# Interface edits in a minibinder against 3-deoxy-manno-octulosonate cytidylyltransferase

The target was 3-deoxy-manno-octulosonate cytidylyltransferase from Bacteroidota.

Target sequence: MSKQNRYLVILPARMGAQRLPGKPLRLLGGVPIIRRTYSGVKDLFEKVFVATDSEEIIAECESQKIPCIRTGSHHVNGTTRTLEAFMSLDLEVDYIINVQGDEAFISKEILQPLLDLLEEKQPEAATIQAPLTSQSSESNVYVVTDNDRRALYFSRSPIPAARNGQPQRYQHVGVYAFKPKALKSYCAMSPTPLEQHEMLEQLRWLENGKSWAIATAPNKPLSIDTTEDLKAAGELLTKQD

Starting binder sequence: MEDYEVLFIVGANGYAKLNPKIRRLIKAVNAGDEEEFKRVYEEMSEEEKEKVREIYERAKKIVKNN

A model of the two together, with the target as the first chain:
């Protein structure tokens, strides 16, 4: 009998957002975004925790009986916040999965390909891509892979070049999975030159000679980055009811 | 590398850009170089040392309480 992986999902969240202040607590169809994110993952996993330094987010989680871990305010990114939360729990797990707390439209359809990849290949670290279509031209991170589903590069510039026909391009979906040792190694790495030029944290892993296994999801979940995005998403939810 | 040492690196990185001694401490921890760590620490001001101690104690508390 094959052993199934033990998963820990961490939803890092903080109130500081440049383009949409207080994003995790902004209402989308009357429901705080952090609550929608939790709902999108809770039925797939036994262990799901919000990780935050915000008293306001903690209070929301407590009112809704959402598991929550207080983390330090010093974290500049969700990955180091995820590490702190994991170490606070002292759990034996095979993978830690980092889903940003503002992924209001995260779902089983998006996550299942990642889980399938983890079970199949047991990689040290993995993330997700989705095909770029004309209706999803808002991608700001492109991914190219080798023939073995490993990332060759990530860039904010469109890759590959469309020199000979129109290539199928893929956009990054910012969900990460790490084995515990890989998460610790990742967080101990200093920022690297390509990471700094692209403003893409995941490049430090590649620049240090490590590999990202890449799952392919059918689509990227809708992103909410601005007040306009929030209004548009809210209207879509109302029409679906 | 021990878990509390990783948490030390994470906590210290917030200060590394403005303080080259913090960058040296991080490198020393990554290398397992206790002698370099001690050398750099003893070069620090009392204010800098207090910050380093705070970061270390927090890291140890997180690991120890689990």
């Amino acid at each position: 009998m094959s052993k199934q992986n033990r998963y820990l999902v961490i939803l890092p969240a903080r109130m500081g957002a440049q383009r949409l202040p207080g994003k995790p607590l902004r209402l989308l169809g009357g429901v705080p975004i952090i609550r929608r994110t939790y709902s999108g993952v809770k039925d797939l996993f036994e262990k799901v925790f919000v990780a935050t330094d915000s008293e306001e987010i903690i209070a929301e989680c407590e009112s809704q009986k959402i598991p929550c871990i207080r983390t330090g305010s010093h974290h500049v990114n969700g990955t180091t916040r995820t590490l702190e939360a994991f170490m606070s729990l002292d759990l034996e797990v095979d993978y830690i999965i980092n889903v940003q707390g503002d992924e209001a439209f995260i779902s089983k359809e998006i996550l299942q390909p990642l889980l399938d990849l983890l079970e199949e290949k047991q990689p040290e670290a993995a993330t997700i891509q989705a095909p770029l279509t004309s209706q999803s031209s808002e991608s700001n991170v492109y991914v190219v892979t080798d023939n073995d589903r490993r990332a060759l590069y990530f860039s904010r510039s469109p890759i590959p070049a469309a020199r000979n026909g129109q290539p199928q391009r893929y956009q990054h979906v910012g969900v990460y999975a790490f084995k515990p040792k890989a998460l610790k190694s990742y967080c101990a790495m200093s920022p690297t030159p390509l990471e700094q030029h692209e403003m893409l944290e995941q490049l430090r892993w590649l620049e240090n000679g490590k590999s990202w296994a890449i799952a392919t999801a059918p689509n990227k979940p809708l992103s909410i980055d601005t007040t306009e995005d929030l209004k548009a998403a809210g209207e879509l939810l109302t029409k679906q009811d | 590398m021990e878990d509390y040492e990783v948490l030390f690196i994470v906590g210290a990185n917030g200060y590394a850009k403005l303080n080259p001694k913090i960058r040296r401490l991080i490198k020393a921890v990554n290398a397992g170089d206790e002698e370099e760590f001690k050398r750099v620490y003893e070069e620090m001001s009392e204010e800098e040392k207090e910050k380093v101690r705070e970061i270390y104690e927090r890291a140890k508390k997180i690991v120890k309480n689990n």

Every structure and every effect on binding described here was predicted by computation, not measured.

## Helix 1 and the binder's C-terminal end

The first mutant changed binder Asp3 to Ile, Ile9 to Trp, Gly11 to Ser and Asn66 to Tyr. Asp3 had formed a salt bridge with target Lys184 and rested against target Met87, whose backbone was hydrogen-bonded to Asn66. Ile9 had met target Ala188, and Gly11 had grazed target His74. Computed binding went down, with no reliable placement on the target. The lost salt bridge was one possible cause.

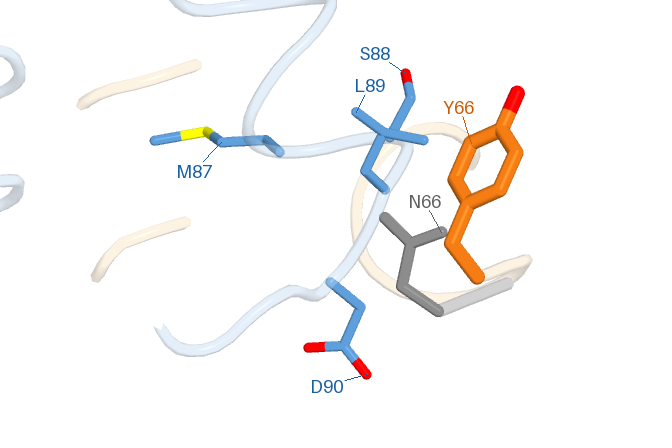
Asn66 to Tyr, overlaid on the earlier pose near target Met87 and Asp90, with the old side chain gray, the new one orange and target residues blue. Throughout, dashed lines are the polar contacts of just the one model drawn; the text goes by what most predictions agree on, which may be fewer bonds.

Binder Val10, which lay against target Thr80 and Cys187, was changed to Gly alone. This mutant was expected to be a weaker binder than the starting design, still the current lead. No dependable complex emerged. Glycine probably both emptied a small packing site and made helix 1 less stable.

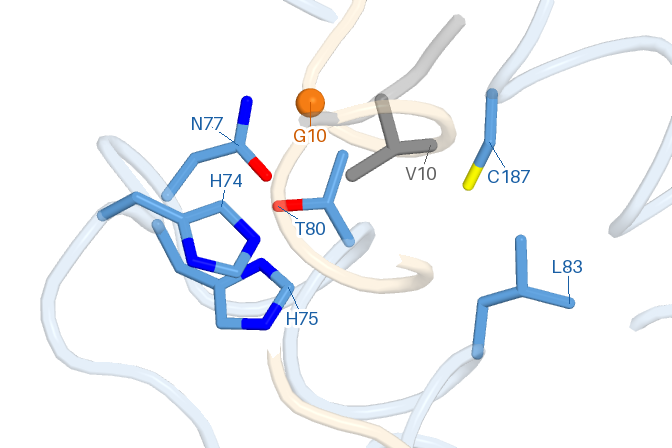
Val10 to Gly, overlaid on the earlier pose beside target Thr80, Leu83 and Cys187.

The next mutant combined Tyr4 to Asp, Gly11 to Ala, Glu42 to Asp and Asn65 to Gly. Gly11 had brushed target His74, while the other three had no lasting contact. The set was predicted to be deleterious and left the binder's position uncertain. The contacts did not explain this, although aspartate and glycine tend to destabilize helices.

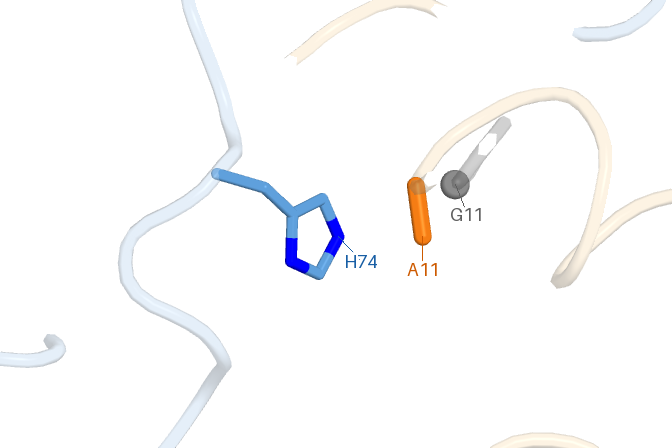
Gly11 to Ala beside target His74.

Binder Asn30 to Tyr, Arg58 to Ala, Ile62 to Phe and Asn66 to Asp came together. Asn30 had skimmed target Ala188, Arg58 had formed a salt bridge with target Glu84, Ile62 had covered target Glu84 and Met87, and Asn66 had bonded to the latter's backbone. Computed binding fell, and no clear binding mode remained. Removing a positive charge and adding a negative one may have suited this acidic stretch poorly, though no edit was isolated.

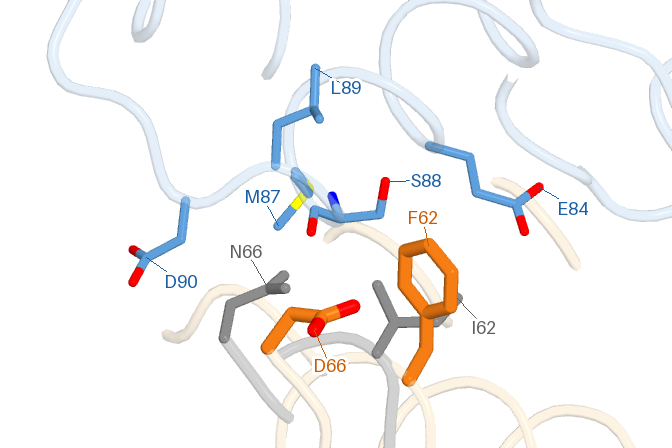
Ile62 to Phe and Asn66 to Asp near target Glu84, Met87 and Asp90.

Asn66 to Arg, made alone, replaced the terminal residue that hydrogen-bonded to the backbone of target Met87. Computed binding went up sharply, and this mutant became the current lead. Arg66 lay against target Asp90, and attraction to that acid plausibly outweighed the nearby like charge of target Lys184. Elsewhere, binder Asn30 gained a hydrogen bond to the backbone of target Ala188, while binder Leu7 lost contact with target Leu83.

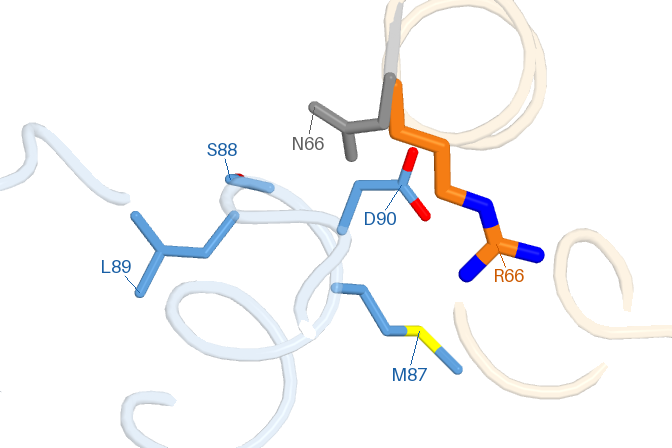
Asn66 to Arg beside target Met87, Ser88, Leu89 and Asp90.

## The packing surface around target Thr80 and Met87

On the new lead, Leu7, which still rested on target Met87, was changed to Pro. The edit was predicted to be strongly deleterious. The binder could not be placed reliably, probably because proline, lacking a backbone amide hydrogen, disrupted helix 1 where it met the target.

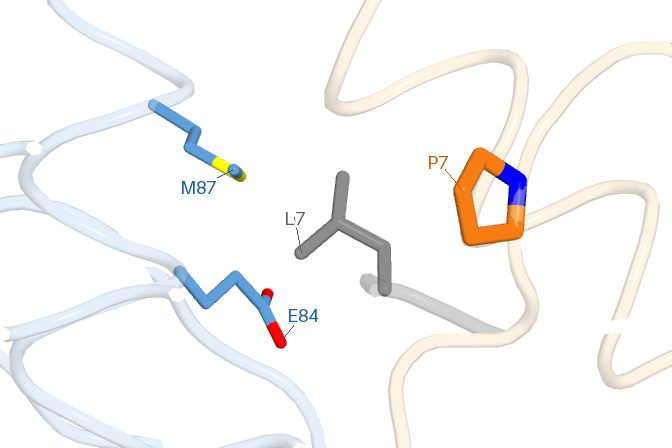
Leu7 to Pro, overlaid on the earlier pose near target Glu84 and Met87.

Another mutant carried Asp3 to Met, Asn30 to Met, Arg58 to Tyr and Arg66 back to Asn. Asp3 and Arg58 had formed salt bridges with target Lys184 and Glu84, respectively, Asn30 had bonded to target Ala188, and Arg66 had touched target Asp90. A much weaker binder was expected, with no settled position. Losing several polar contacts together was a likely cause, but no single edit could be blamed.

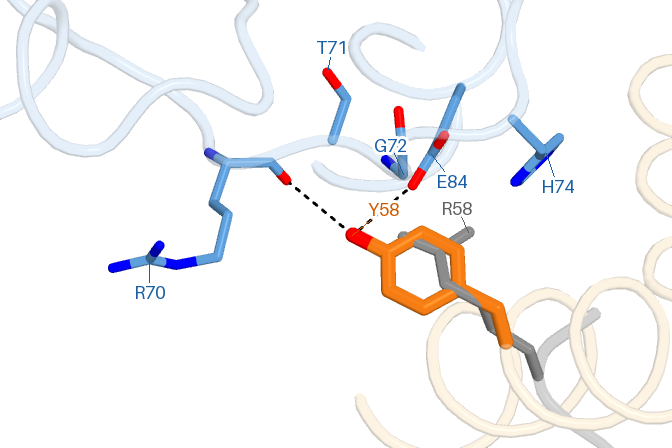
Arg58 to Tyr near target Gly72, His74 and Glu84.

Binder Ile9 to Met, Val10 to Thr, Gly11 to His and Ile62 to Asn followed. Ile9 had leaned on target Ala188, Val10 on target Thr80, and Ile62 on target Glu84 and Met87, while Gly11 had just reached target His74. Computed binding dropped steeply, leaving no trustworthy complex. Polar groups at positions 10 and 62 may have been costly to bury where hydrocarbon had sat.

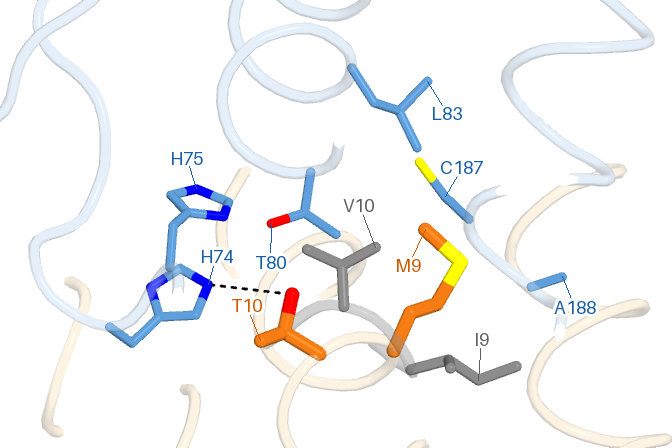
Val10 to Thr and Ile9 to Met near target Thr80, Cys187 and Ala188.

## The target segment from Cys187 to Ser190

Binder Asn13, in only glancing contact with target Cys187, was changed to Arg. This mutant was expected to bind far more weakly than the current lead. Its placement was uncertain, so the contacts offered no explanation.

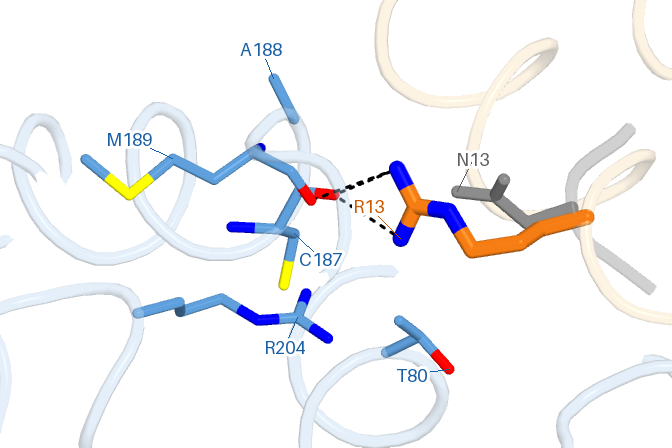
Asn13 to Arg near target Cys187, Ala188, Met189 and Arg204.

Asn13 to Arg then appeared with Gly14 to Glu, Asn30 to Arg and Arg58 to Tyr. Asn13 had grazed target Cys187, and Gly14 target His74 and Val76. Asn30 had bonded to the backbone of target Ala188, and Arg58 had paired with target Glu84. The combination was predicted to be highly beneficial and became the current lead, retaining Arg66.

Arg13 now hydrogen-bonded to the backbone of target Cys187, Ala188 and Met189, despite the nearby positive charge of target Arg204. Arg30 bonded to the same Ala188 backbone and to target Ser190. A target helix ends here, and the exposed carbonyls at such an end generally suit arginine. Glu14 lay against target Val76, and Ile62 additionally reached target Ser88. Tyr58 rested on target His74 and Glu84, hydrogen-bonding to that glutamate and to the backbone of target Gly72. Since Arg13 alone had been strongly unfavorable, its fit apparently depended on one or more companion edits.

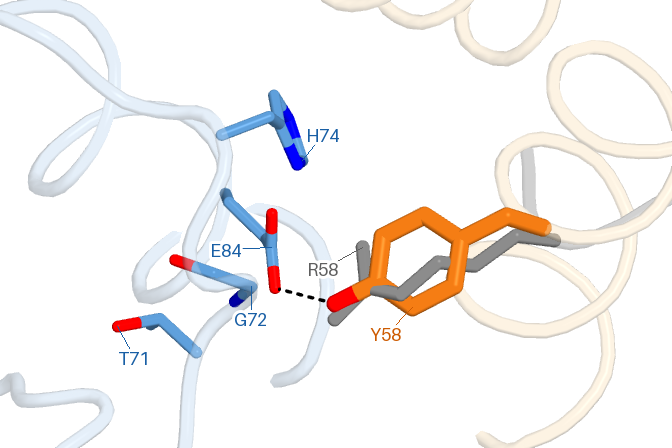
Arg58 to Tyr among target Thr71, Gly72, His74 and Glu84.

Arg30 to Tyr replaced the binder residue that bonded to target Ala188 and Ser190. Computed binding went down. Tyr30 touched target Ala188 but made neither hydrogen bond, suggesting that this site favored polar bonding over contact with a ring.

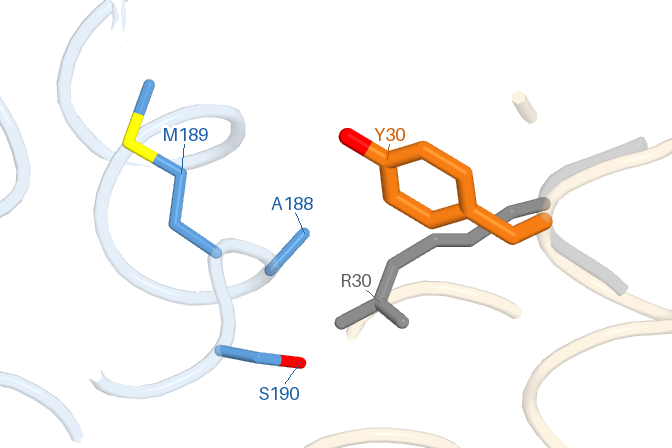
Arg30 to Tyr beside target Ala188, Met189 and Ser190.

Binder Met1 to Phe, Arg13 to Ile, Glu14 to Val and Arg30 to Asn were made together. Met1 had brushed target Ala188, Glu14 had met target Val76, and the arginines had bonded along target Cys187 to Ser190. The mutant was expected to be a much weaker binder, and no clear complex formed. Loss of that network was a plausible cause, since an isoleucine side chain cannot donate hydrogen bonds and asparagine has a shorter reach.

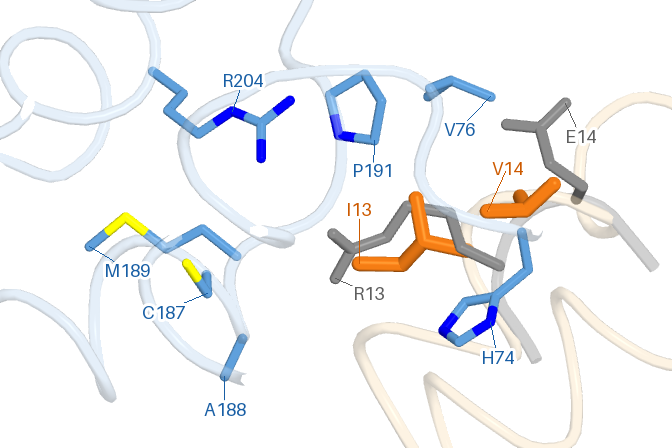
Arg13 to Ile and Glu14 to Val near target Val76, Cys187 and Met189.

## The face toward target His74, Glu84 and Met87

Binder Ile62, nestled against target Glu84, Met87 and Ser88, was changed to Leu. The edit was predicted to be deleterious. Leu62 kept only the contact with target Glu84, and binder Arg13 lost its bond to target Ala188. Because leucine and isoleucine are isomers, the position of the branch probably determined the fit.

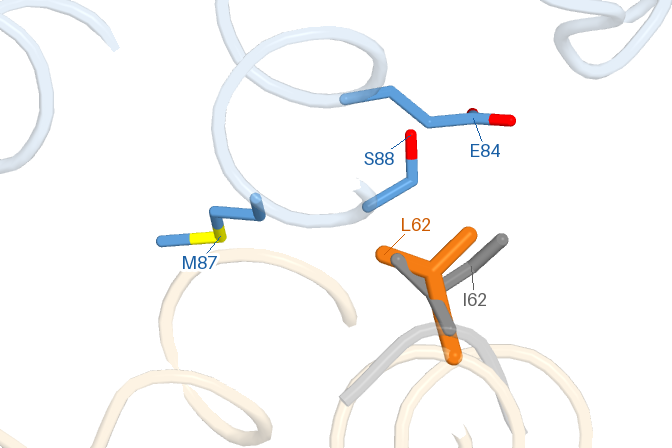
Ile62 to Leu against target Glu84, Met87 and Ser88.

The next mutant joined Leu7 to Ile, Ile9 to Val, Glu14 to Tyr and Ile62 to Met. In the current lead, Leu7 touched target Leu83, Glu84 and Met87, sharing the last two with Ile62. Ile9 skimmed target Ala188, and Glu14 met target Val76. Computed binding went far down, without a reliable placement. Reshaping both side chains over target Met87 may have spoiled the packing, although the other edits could have contributed.

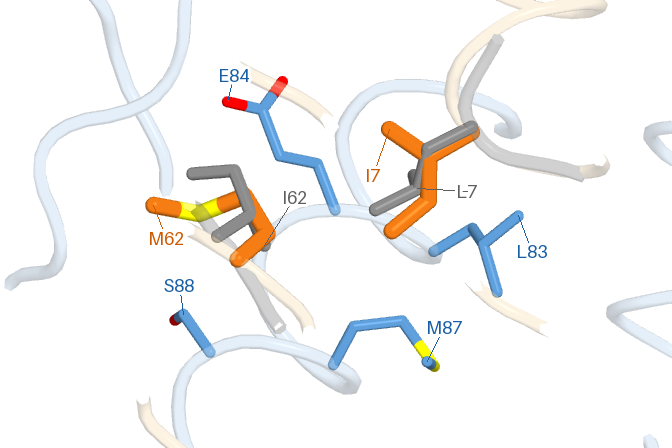
Ile62 to Met and Leu7 to Ile near target Leu83, Glu84, Met87 and Ser88.

Ile62 to Tyr, alone, put an aromatic ring where the binder met target Glu84, Met87 and Ser88. The prediction was for a much weaker binder than the current lead. No dependable contacts emerged, and the ring was probably too large for the site.

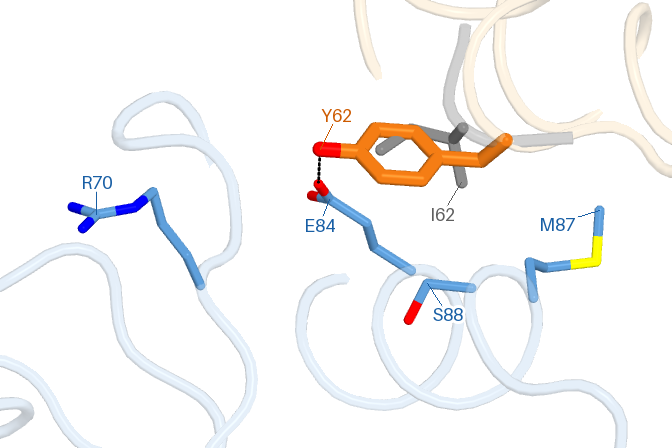
Ile62 to Tyr near target Arg70, Glu84, Met87 and Ser88.

Ile62 to Trp replaced the same isoleucine over the same three target residues. It too was predicted to be strongly deleterious, with the binder's position unresolved. Alongside the leucine and tyrosine mutants, this suggested that the site required a particular shape as well as a hydrophobic surface.

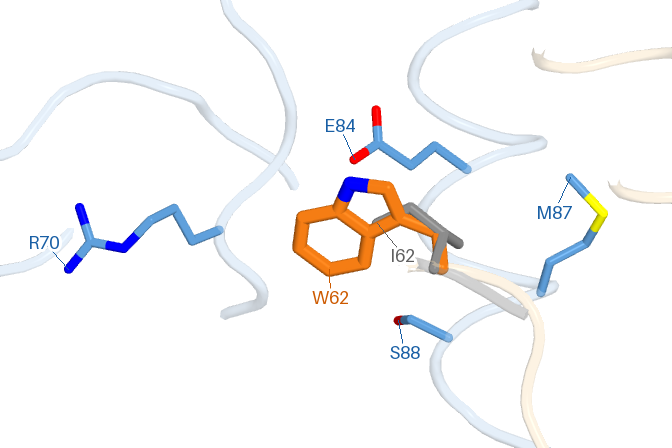
Ile62 to Trp near target Arg70, Glu84, Met87 and Ser88.

Binder Gly11, which scarcely reached target His74, was changed to Asn. Computed binding declined. Asn11 both lay against that histidine and hydrogen-bonded to it, so the contacts did not account for the result. Stripping water from the amide may have cost more than the bond returned.

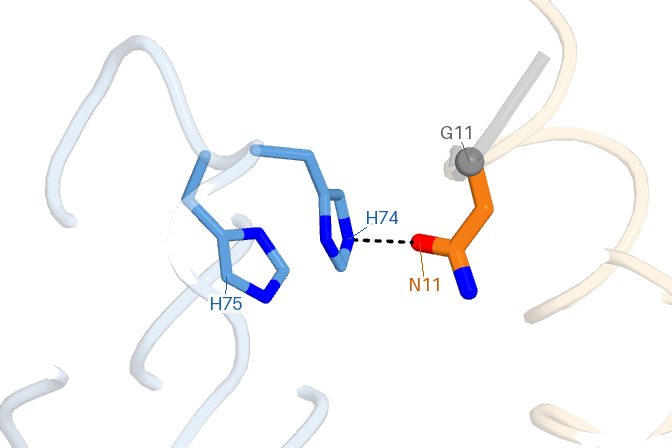
Gly11 to Asn beside target His74 and His75.

Binder Leu7 to Phe, Arg13 to Phe, Tyr58 to Phe and Ile62 to Leu were combined. Leu7 and Ile62 had flanked target Met87, Arg13 had bonded along target Cys187 to Met189, and Tyr58 had bonded to target Gly72 and Glu84. Computed binding fell heavily, and no clear binding mode survived. The likely causes were altered packing and the removal of hydrogen-bonding groups at positions 13 and 58.

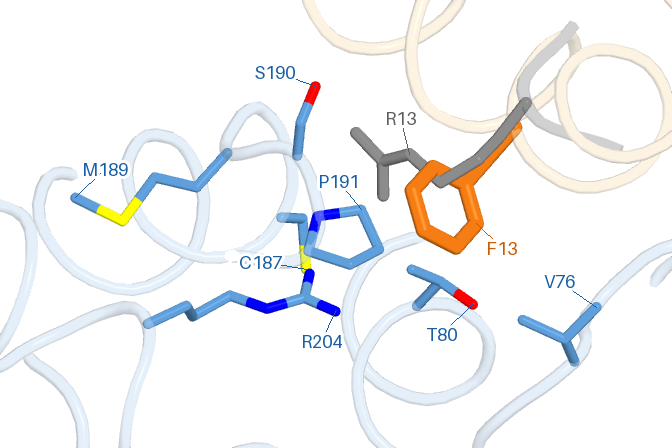
Arg13 to Phe near target Cys187, Met189 and Arg204.

## The interface as a whole

The best design carried Asn13 to Arg, Gly14 to Glu, Asn30 to Arg, Arg58 to Tyr and Asn66 to Arg. It had a confidently modelled interface and was expected to be a far stronger binder than the starting design.

Final binder sequence: MEDYEVLFIVGAREYAKLNPKIRRLIKAVRAGDEEEFKRVYEEMSEEEKEKVREIYEYAKKIVKNR

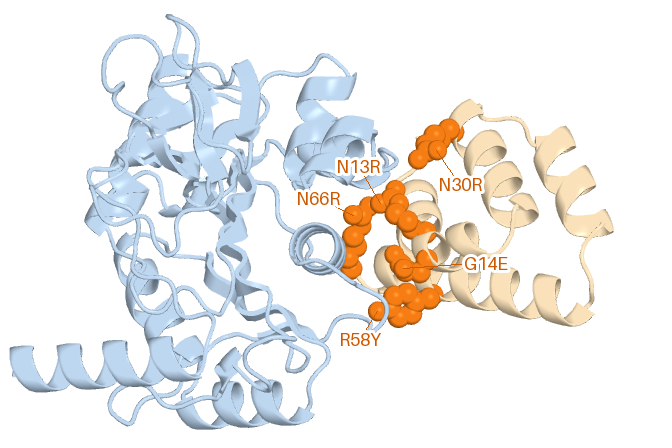
The final complex, with the target pale blue, the binder pale orange and side chains that differ from the start as orange spheres.

The predictions favored a closely fitted aliphatic center: binder Val6, Leu7 and Ile62 around target Met87, and Val10 against target Thr80 and Cys187. At its edges, binder Asp3 paired with target Lys184, while long hydrogen-bond donors, Arg13 and Arg30, engaged target Cys187 to Ser190. Binder Tyr58 offered a ring and hydroxyl to target Gly72, His74 and Glu84, and Glu14 covered target Val76. These last four binder residues were beneficial as a set. Arg66 was favored alone, although its contact with target Asp90 was not among those of the final interface.

The predictions disfavored proline at binder position 7, glycine at 10, asparagine at 11, tyrosine at 30, leucine or large rings at 62, and Arg13 introduced by itself.